Substitutions in an antibody Fv modelled against a RidA family protein

A tryptophan on a short helix was the most distinctive residue of this site on a RidA family protein. Nearby lay a valine-rich loop and a longer helix bearing several acidic side chains.

The target sequence: MRRLIGSGAPWEAQVGYSRAVRVGNVVQVAGTTATVNGAVVGVNDAYEQTRVALEIIRAALEDAGARLEDVVRTRMFVTDIARWEEVGRAHGEVFGDIRPAATMVQVAGLIDPAHLVEIEAEAIVS

The starting Fv: VH: EVQLVQSGAEVKKPGASVKVSCKASGYKMRFQLIHWVRQAPGQGLEWIGYIIPRFTFTTYRRKFQGRVTMTADTSTSTVYMELSSLRSEDTAVYYCARDDEDGSYGHLAYWGQGTLVTVSS VL: DVQVTQSPSSLSASVGDRVTITCRSSQSILLFLFFFFLSWYLHKPGKAPQLLIYEDSSRASGVPDRFSGSGSGTDFTLTISSLQPEDFATYYCQQFAGSTFTFGQGTKVEIK

Predicted structure:
């Protein structure tokens, strides 16, 4: 059974993607930035953008019937890898006891120049 | 149903501050923004800024930077807008307004009833 | 610094008239994969503003079909196909650009 979880963002229909997709017990959460209703929260603050992005991911997981404790994989795409400690600190505050397999890599850019980090997640519900 | 209920009218002297409240009900507060908009007599609508209560995040129009402070008390579903160093041109009806539920972008679907703030000697 | 200019500032019309109000942005509203939206509001003295059109052309719930929005880029239009007595009010366009909101200066529609 395939469920699409939406956020209401107009890009979902235009580009053809979902906030999250659940198939059976697996949930894939789309790349998420600290964007709330079109506003970038935490401009110039990689820790804050990571914290906000993870809160949005939590909500998407809950809409899919999953929890943060079900997350097995995170991938963090950053614009400045030198700021890894800021991103890692926010990630660690959320996942310190969950400890998903994680990747952090620098990318040439994200779709808005103000985005410092984009995060995707995969959850497996037992 | 979504409702935004504002505090009552205020009369202030130049140089004072005013704090207007906006109590939200009829929905579960998630990531919605609460905006503040004013209209001075004989003038159009003027956007002041917004707060995202969940994250205690604010953005203010440049004109108001340094004079406006927005705060939220999520336990009572109430947001506040405080405007300091009041001048006579700050006399206006102040509205709180909210975007649509489910993350519709860029429009104000729900409005409070307005709060008249009068600044006079 | 996006500016939004409405035309006209006021107009006089009779019931049944077709009314057109335009809104011009100093900057293109549609960029690459970002959407910057234009909305229209009705405002009567003593009442809160009422959303009429959102996302350029979508009618808000309960808004009669005589109201329509059109346009793209920098030029947008609100049309009232047959003006009714309850439509005498001030109309505002509003642009969302980045994370900020900008209102036009308003257009007052008065009975002739």
């Amino acid at each position: 059974m395939r469920r699409l979880i939406g956020s209401g963002a107009p890009w979902e229909a235009q580009v053809g993607y979902s906030r999250a997709v659940r198939v059976g017990n697996v949930v894939q959460v789309a790349g998420t930035t600290a964007t709330v209703n079109g506003a970038v929260v935490g401009v110039n603050d990689a820790y804050e953008q990571t914290r906000v992005a993870l809160e949005i991911i939590r909500a998407a997981l809950e809409d899919a019937g999953a929890r943060l404790e079900d997350v097995v994989r995170t991938r963090m795409f950053v614009t400045d890898i030198a700021r890894w400690e800021e991103v890692g600190r926010a990630h660690g505050e959320v996942f310190g006891d969950i400890r998903p397999a994680a990747t952090m890599v620098q990318v040439a850019g994200l779709i808005d120049p103000a985005h410092l980090v984009e995060i995707e997640a995969e959850a497996i519900v037992s | 149903e979504v409702q935004l209920v504002q505090s009552g009218a205020e009369v202030k002297k130049p140089g004072a501050s005013v704090k207007v409240s906006c109590k939200a009900s009829g929905y579960k507060m998630r990531f919605q923004l609460i905006h503040w908009v004013r209209q001075a007599p004989g003038q159009g609508l003027e956007w002041i800024g917004y707060i995202i209560p969940r994250f205690t995040f604010t953005t203010y129009r440049r004109k108001f930077q340094g004079r406006v402070t927005m705060t939220a008390d999520t336990s009572t579903s109430t947001v506040y807008m405080e405007l300091s160093s009041l001048r006579s041109e700050d006399t206006a009806v102040y509205y709180c307004a909210r975007d649509d539920e489910d993350g519709s972008y860029g429009h104000l679907a729900y409005w409070g009833q307005g709060t008249l703030v009068t600044v006079s000697s | 610094d996006v500016q939004v200019t409405q035309s006209p500032s006021s107009l006089s019309a009779s019931v049944g008239d077709r009314v057109t109000i335009t809104c011009r942005s100093s900057q293109s509203i549609l960029l690459f994969l970002f959407f910057f939206f234009l909305s229209w509001y009705l405002h009567k003295p003593g009442k809160a503003p009422q959303l009429l059109i959102y996302e350029d052309s979508s009618r808000a719930s309960g808004v009669p079909d005589r109201f329509s929005g059109s346009g793209s880029g920098t030029d947008f239009t609100l049309t009232i196909s047959s003006l009714q007595p309850e439509d005498f009010a001030t109309y505002y366009c509003q642009q969302f650009a980045g994370s900020t909101f900008t209102f036009g200066q308003g257009t007052k529609v008065e009975i002739k």

Numbering runs sequentially along each chain and follows no antibody scheme. All structures and outcomes here were computed, and none was measured.

The first step combined heavy-chain L33I and S104L, and we would expect far weaker binding than from the starting design. In CDR-H1, L33 had rested against target V36 and N37, while S104 in CDR-H3 only grazed N37. The variant could not be placed reliably, so neither substitution could be singled out.

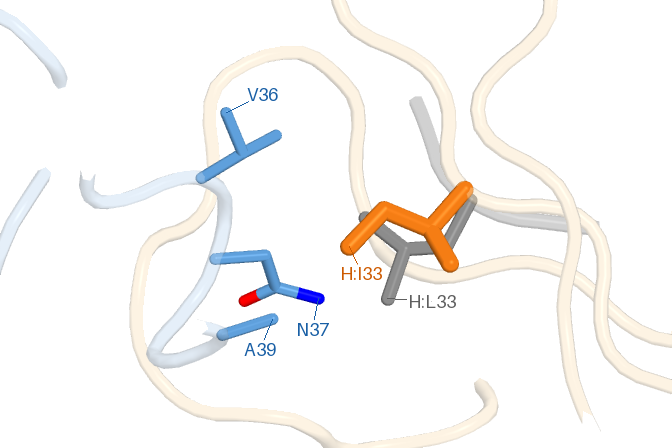
Heavy-chain L33I is shown beside target V36, N37 and A39, with the old side chain gray, the new one orange and target residues blue. Here and below, any dashes link polar atoms that lie close in one sampled model; the text counts only contacts that most of the models share.

Introducing heavy-chain F55H and F57H brought a steep decline in predicted binding. In CDR-H2, F55 had covered target V36, V52 and E55, and F57 had lain against V41. No dependable pose emerged, but the more polar histidines plausibly suited those valines poorly.

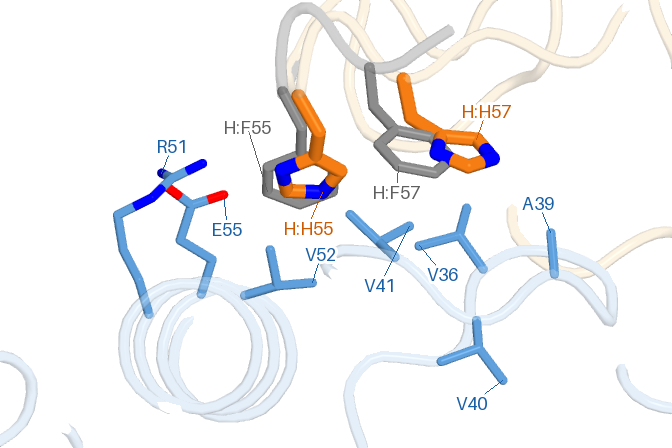
Heavy-chain F55H and F57H are shown with target V36, V41, V52 and E55.

For heavy-chain D100E, the computed verdict was an improved binder, and it became the working design. Neither acid made steady contact with the target, but the backbone of heavy-chain G103 gained a hydrogen bond to target N37. The longer side chain may have acted indirectly, by adjusting CDR-H3.

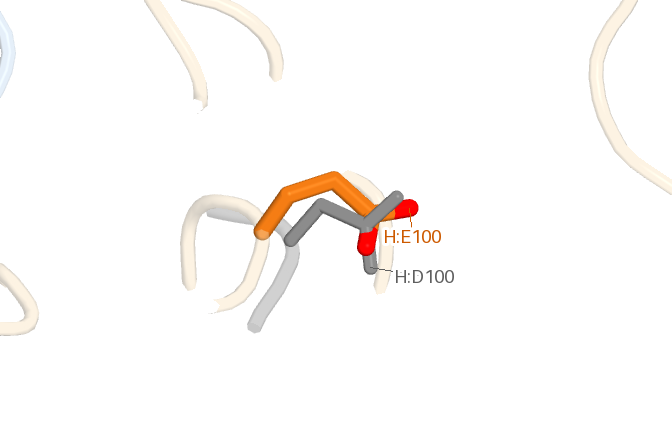
Heavy-chain D100E is shown with no target residue close enough to draw.

What light-chain F32G and F37Y produced was weaker predicted binding. In CDR-L1, glycine gave up a faint contact with target W11, while tyrosine kept the phenylalanine's contact with target P10. A more flexible loop or an awkward hydroxyl could have been responsible.

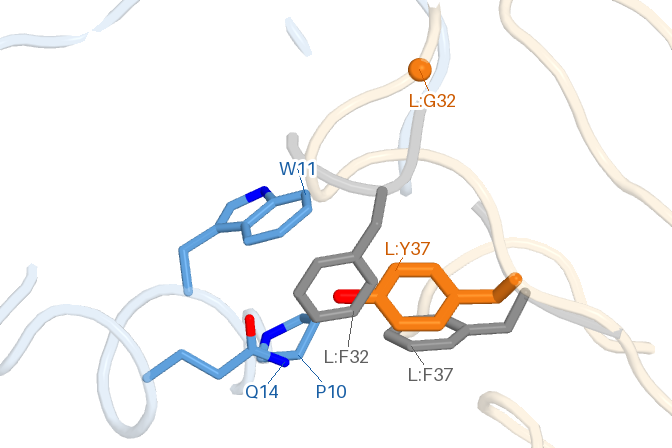
Light-chain F32G and F37Y appear with target P10, W11 and Q14.

Modelling suggested that, with heavy-chain D102S and G103S plus light-chain F37Y, the binder lost affinity. S102 gained a hydrogen bond to the backbone of target S7, but position 103 lost its backbone bonds to target S7 and N37, and this time the tyrosine did not hold target P10. Glycine may have permitted a backbone shape that serine disfavored, although F37Y confounded that reading.

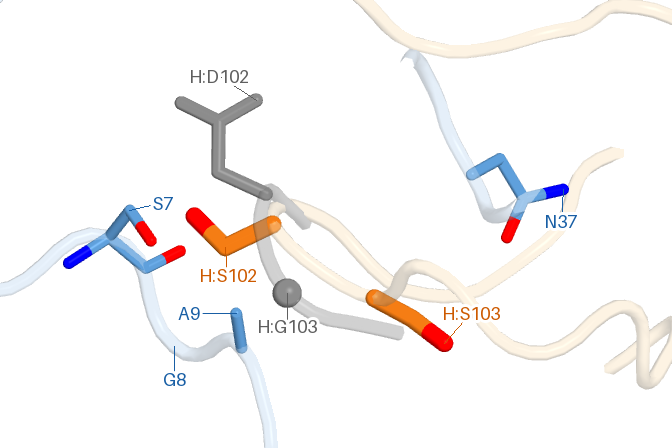
Heavy-chain D102S and G103S appear with target S7, G8, A9 and N37.

For the variant with light-chain F32Q and F96S, binding was expected to be weaker than the working design's. F32 had brushed target W11, and F96 in CDR-L3 had skimmed target N37, G38 and A39. Neither polar replacement kept those contacts, and a new backbone hydrogen bond from heavy-chain S104 to target N37 apparently did not compensate.

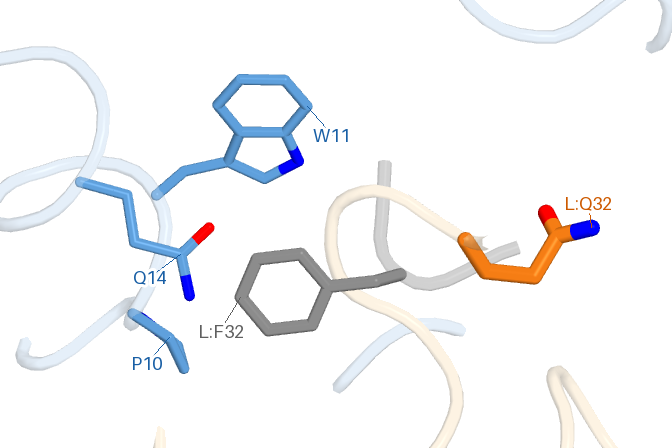
Light-chain F32Q is shown near target P10, W11 and Q14.

Introducing heavy-chain F55L and F57A with light-chain D56A improved predicted binding, and all three were carried forward. L55 stayed against target V52 and E55, left V36 and made a backbone hydrogen bond to R51. A57 only grazed target V41, E48 and R51, and light-chain position 56 had no steady contact before or after.

Elsewhere, light-chain S99 gained a hydrogen bond to the target V40 backbone, while heavy-chain R54 lost its salt bridge to target E55 and heavy-chain G103 lost its bonds to target S7 and N37. The smaller CDR-H2 side chains may have let the Fv settle differently, but no single substitution could take the credit.

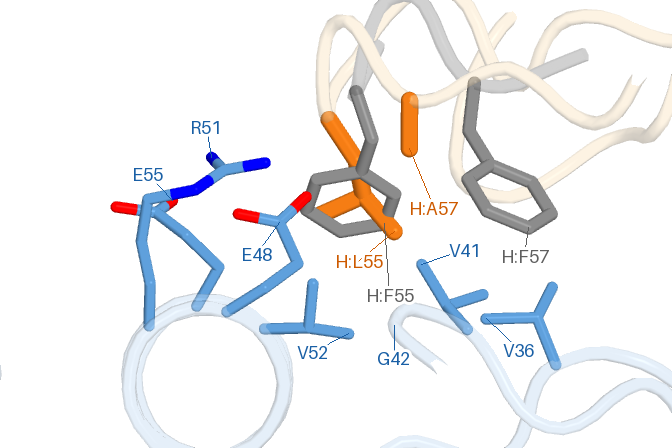
Heavy-chain F55L and F57A are shown with target V36, V41, E48, R51, V52 and E55.

For heavy-chain I52M and A57F with light-chain F32M, the predicted verdict was a badly impaired binder. I52 had sat against target V36, A57 had made only glancing contacts, and F32 had no steady partner. Longer or bulkier side chains might have crowded CDR-H2, but there was no trustworthy pose to check.

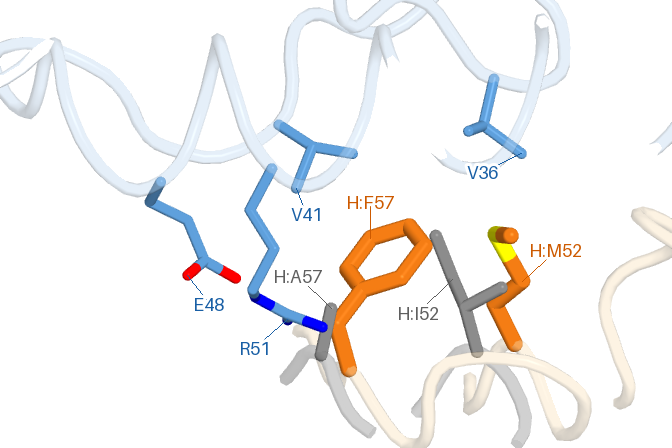
Heavy-chain I52M and A57F appear with target V36, V41, E48 and R51.

Heavy-chain L33H and I52M, together with light-chain S99F, produced far weaker modelled binding. L33 and I52 had shared target V36, while S99 had touched target A39 and bonded to the V40 backbone. All three positions thus met the same loop, and disturbing them together may explain why the variant found no convincing placement.

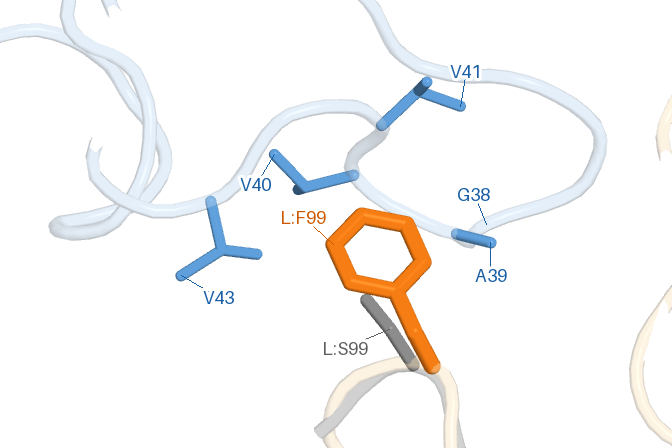
Light-chain S99F, with the variant laid onto the earlier design's pose, is shown beside target A39, V40 and V41.

Modelling suggested that light-chain F96Q and S99L cost the binder much of its affinity. Glutamine traded the ring's contact with target G38 and A39 for a hydrogen bond to the G38 backbone. Leucine reached target V43 but gave up A39 and the bond to V40. The new contacts seemed poor substitutes for a flat ring and a hydroxyl along this loop.

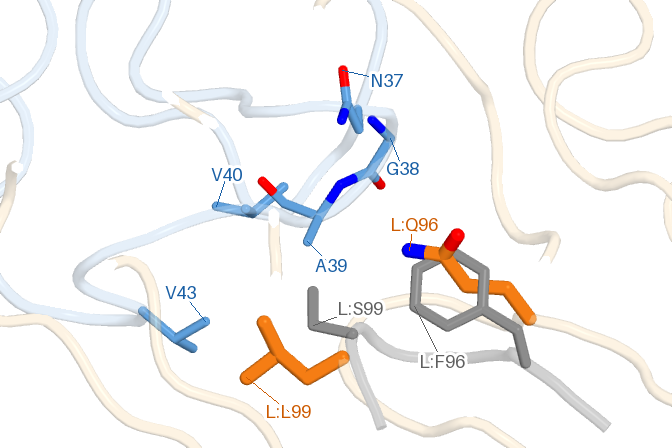
Light-chain F96Q and S99L are shown with target G38, A39, V40 and V43.

With light-chain L33Y, expected binding was on par with the working design's, and leucine was retained. It had no steady contact at this stage, whereas tyrosine lay against target W11 and Q14. The contacts did not explain why this added surface brought no gain.

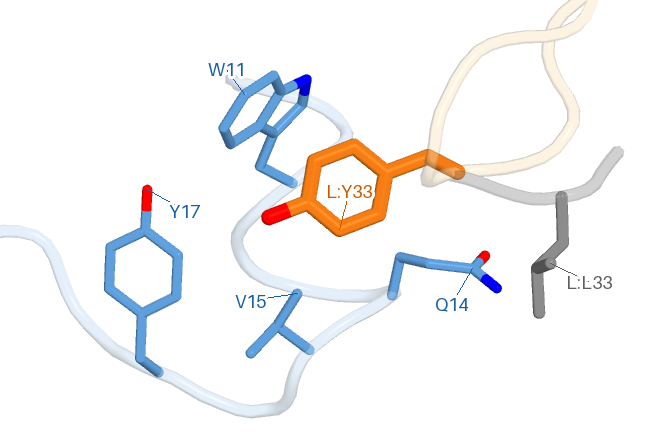
Light-chain L33Y, with the old binder laid onto the new pose, is shown beside target W11 and Q14.

Introducing heavy-chain L55H with light-chain F32V and S99Y gave a large decline in predicted binding. L55 had engaged target R51, V52 and E55, S99 had held target A39 and V40, and F32 had no lasting contact. The pose was too uncertain to interpret, though histidine at 55 and bulk at 99 had each featured in earlier large losses.

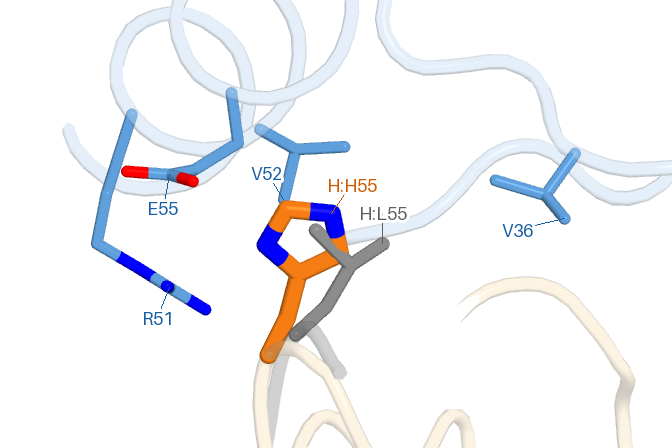
Heavy-chain L55H, with the variant laid onto the earlier design's pose, appears with target V36, R51, V52 and E55.

For heavy-chain F31L alone, the computed verdict was an impaired binder. The CDR-H1 phenylalanine had spanned target I56 and A59 on the long helix, while leucine reached only I56. Heavy-chain R54 regained its salt bridge to target E55, but the ring's broader coverage apparently mattered more.

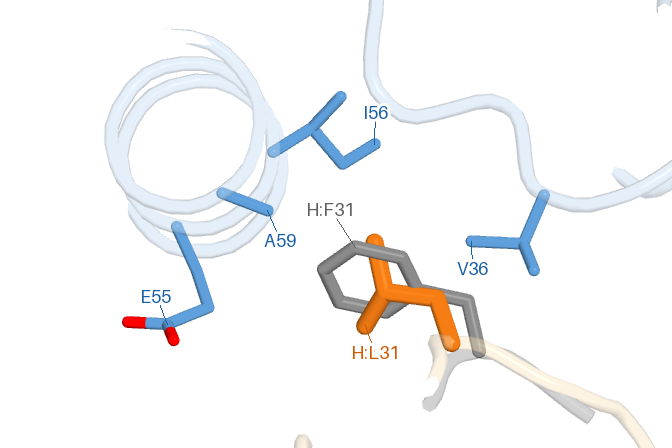
Heavy-chain F31L is shown with target E55, I56 and A59.

What heavy-chain D102G and light-chain G98I produced was tighter predicted binding, and both were kept. Position 102 had no steady contact either way. In CDR-L3, where glycine had made none, I98 lay against target V40 and formed a backbone-to-backbone hydrogen bond with it, while light-chain S99 released target A39 and V40. Pairing a hydrogen bond with nonpolar burial plausibly suited this valine, though D102G may also have contributed.

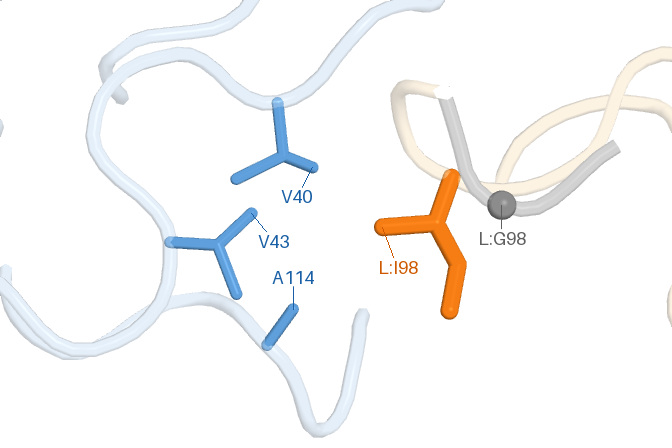
Light-chain G98I appears with target V40, V43 and A114.

That step gave the best design, carrying heavy-chain F55L, F57A, D100E and D102G and light-chain D56A and G98I. It was predicted to bind far better than the start, with moderate confidence in the modelled interface.

Its sequence: VH: EVQLVQSGAEVKKPGASVKVSCKASGYKMRFQLIHWVRQAPGQGLEWIGYIIPRLTATTYRRKFQGRVTMTADTSTSTVYMELSSLRSEDTAVYYCARDEEGGSYGHLAYWGQGTLVTVSS VL: DVQVTQSPSSLSASVGDRVTITCRSSQSILLFLFFFFLSWYLHKPGKAPQLLIYEASSRASGVPDRFSGSGSGTDFTLTISSLQPEDFATYYCQQFAISTFTFGQGTKVEIK

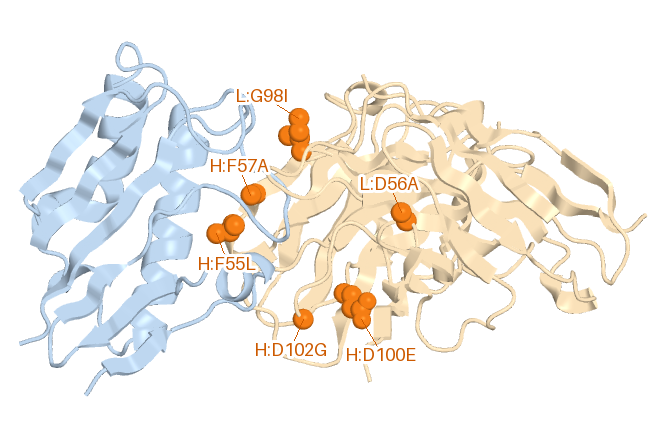
The whole final complex is shown with the target pale blue, the binder pale orange and side chains that differ from the start as orange spheres.

Overall, the predictions favored nonpolar cover and hydrogen bonds along the target's V36 to V40 loop. Aliphatic heavy-chain L33 and I52 met V36, heavy-chain D99 bonded to N37, the rings of heavy-chain Y50 and Y105 and light-chain F96 covered N37 to A39, and light-chain I98 held V40. On the long helix, they favored aromatic heavy-chain F31 and, as part of a combined change, L55 with a small A57 nearby. Heavy-chain R30 and R54 paired with target D63 and E62, and light-chain F35 covered target P10 and W11, although these were never varied.

The predictions argued against trading heavy-chain F31 for leucine and, on the evidence of combined substitutions only, against histidine at heavy-chain 55, replacements at heavy-chain 33 or 52, polar residues at light-chain 96 and bulky ones at light-chain 99.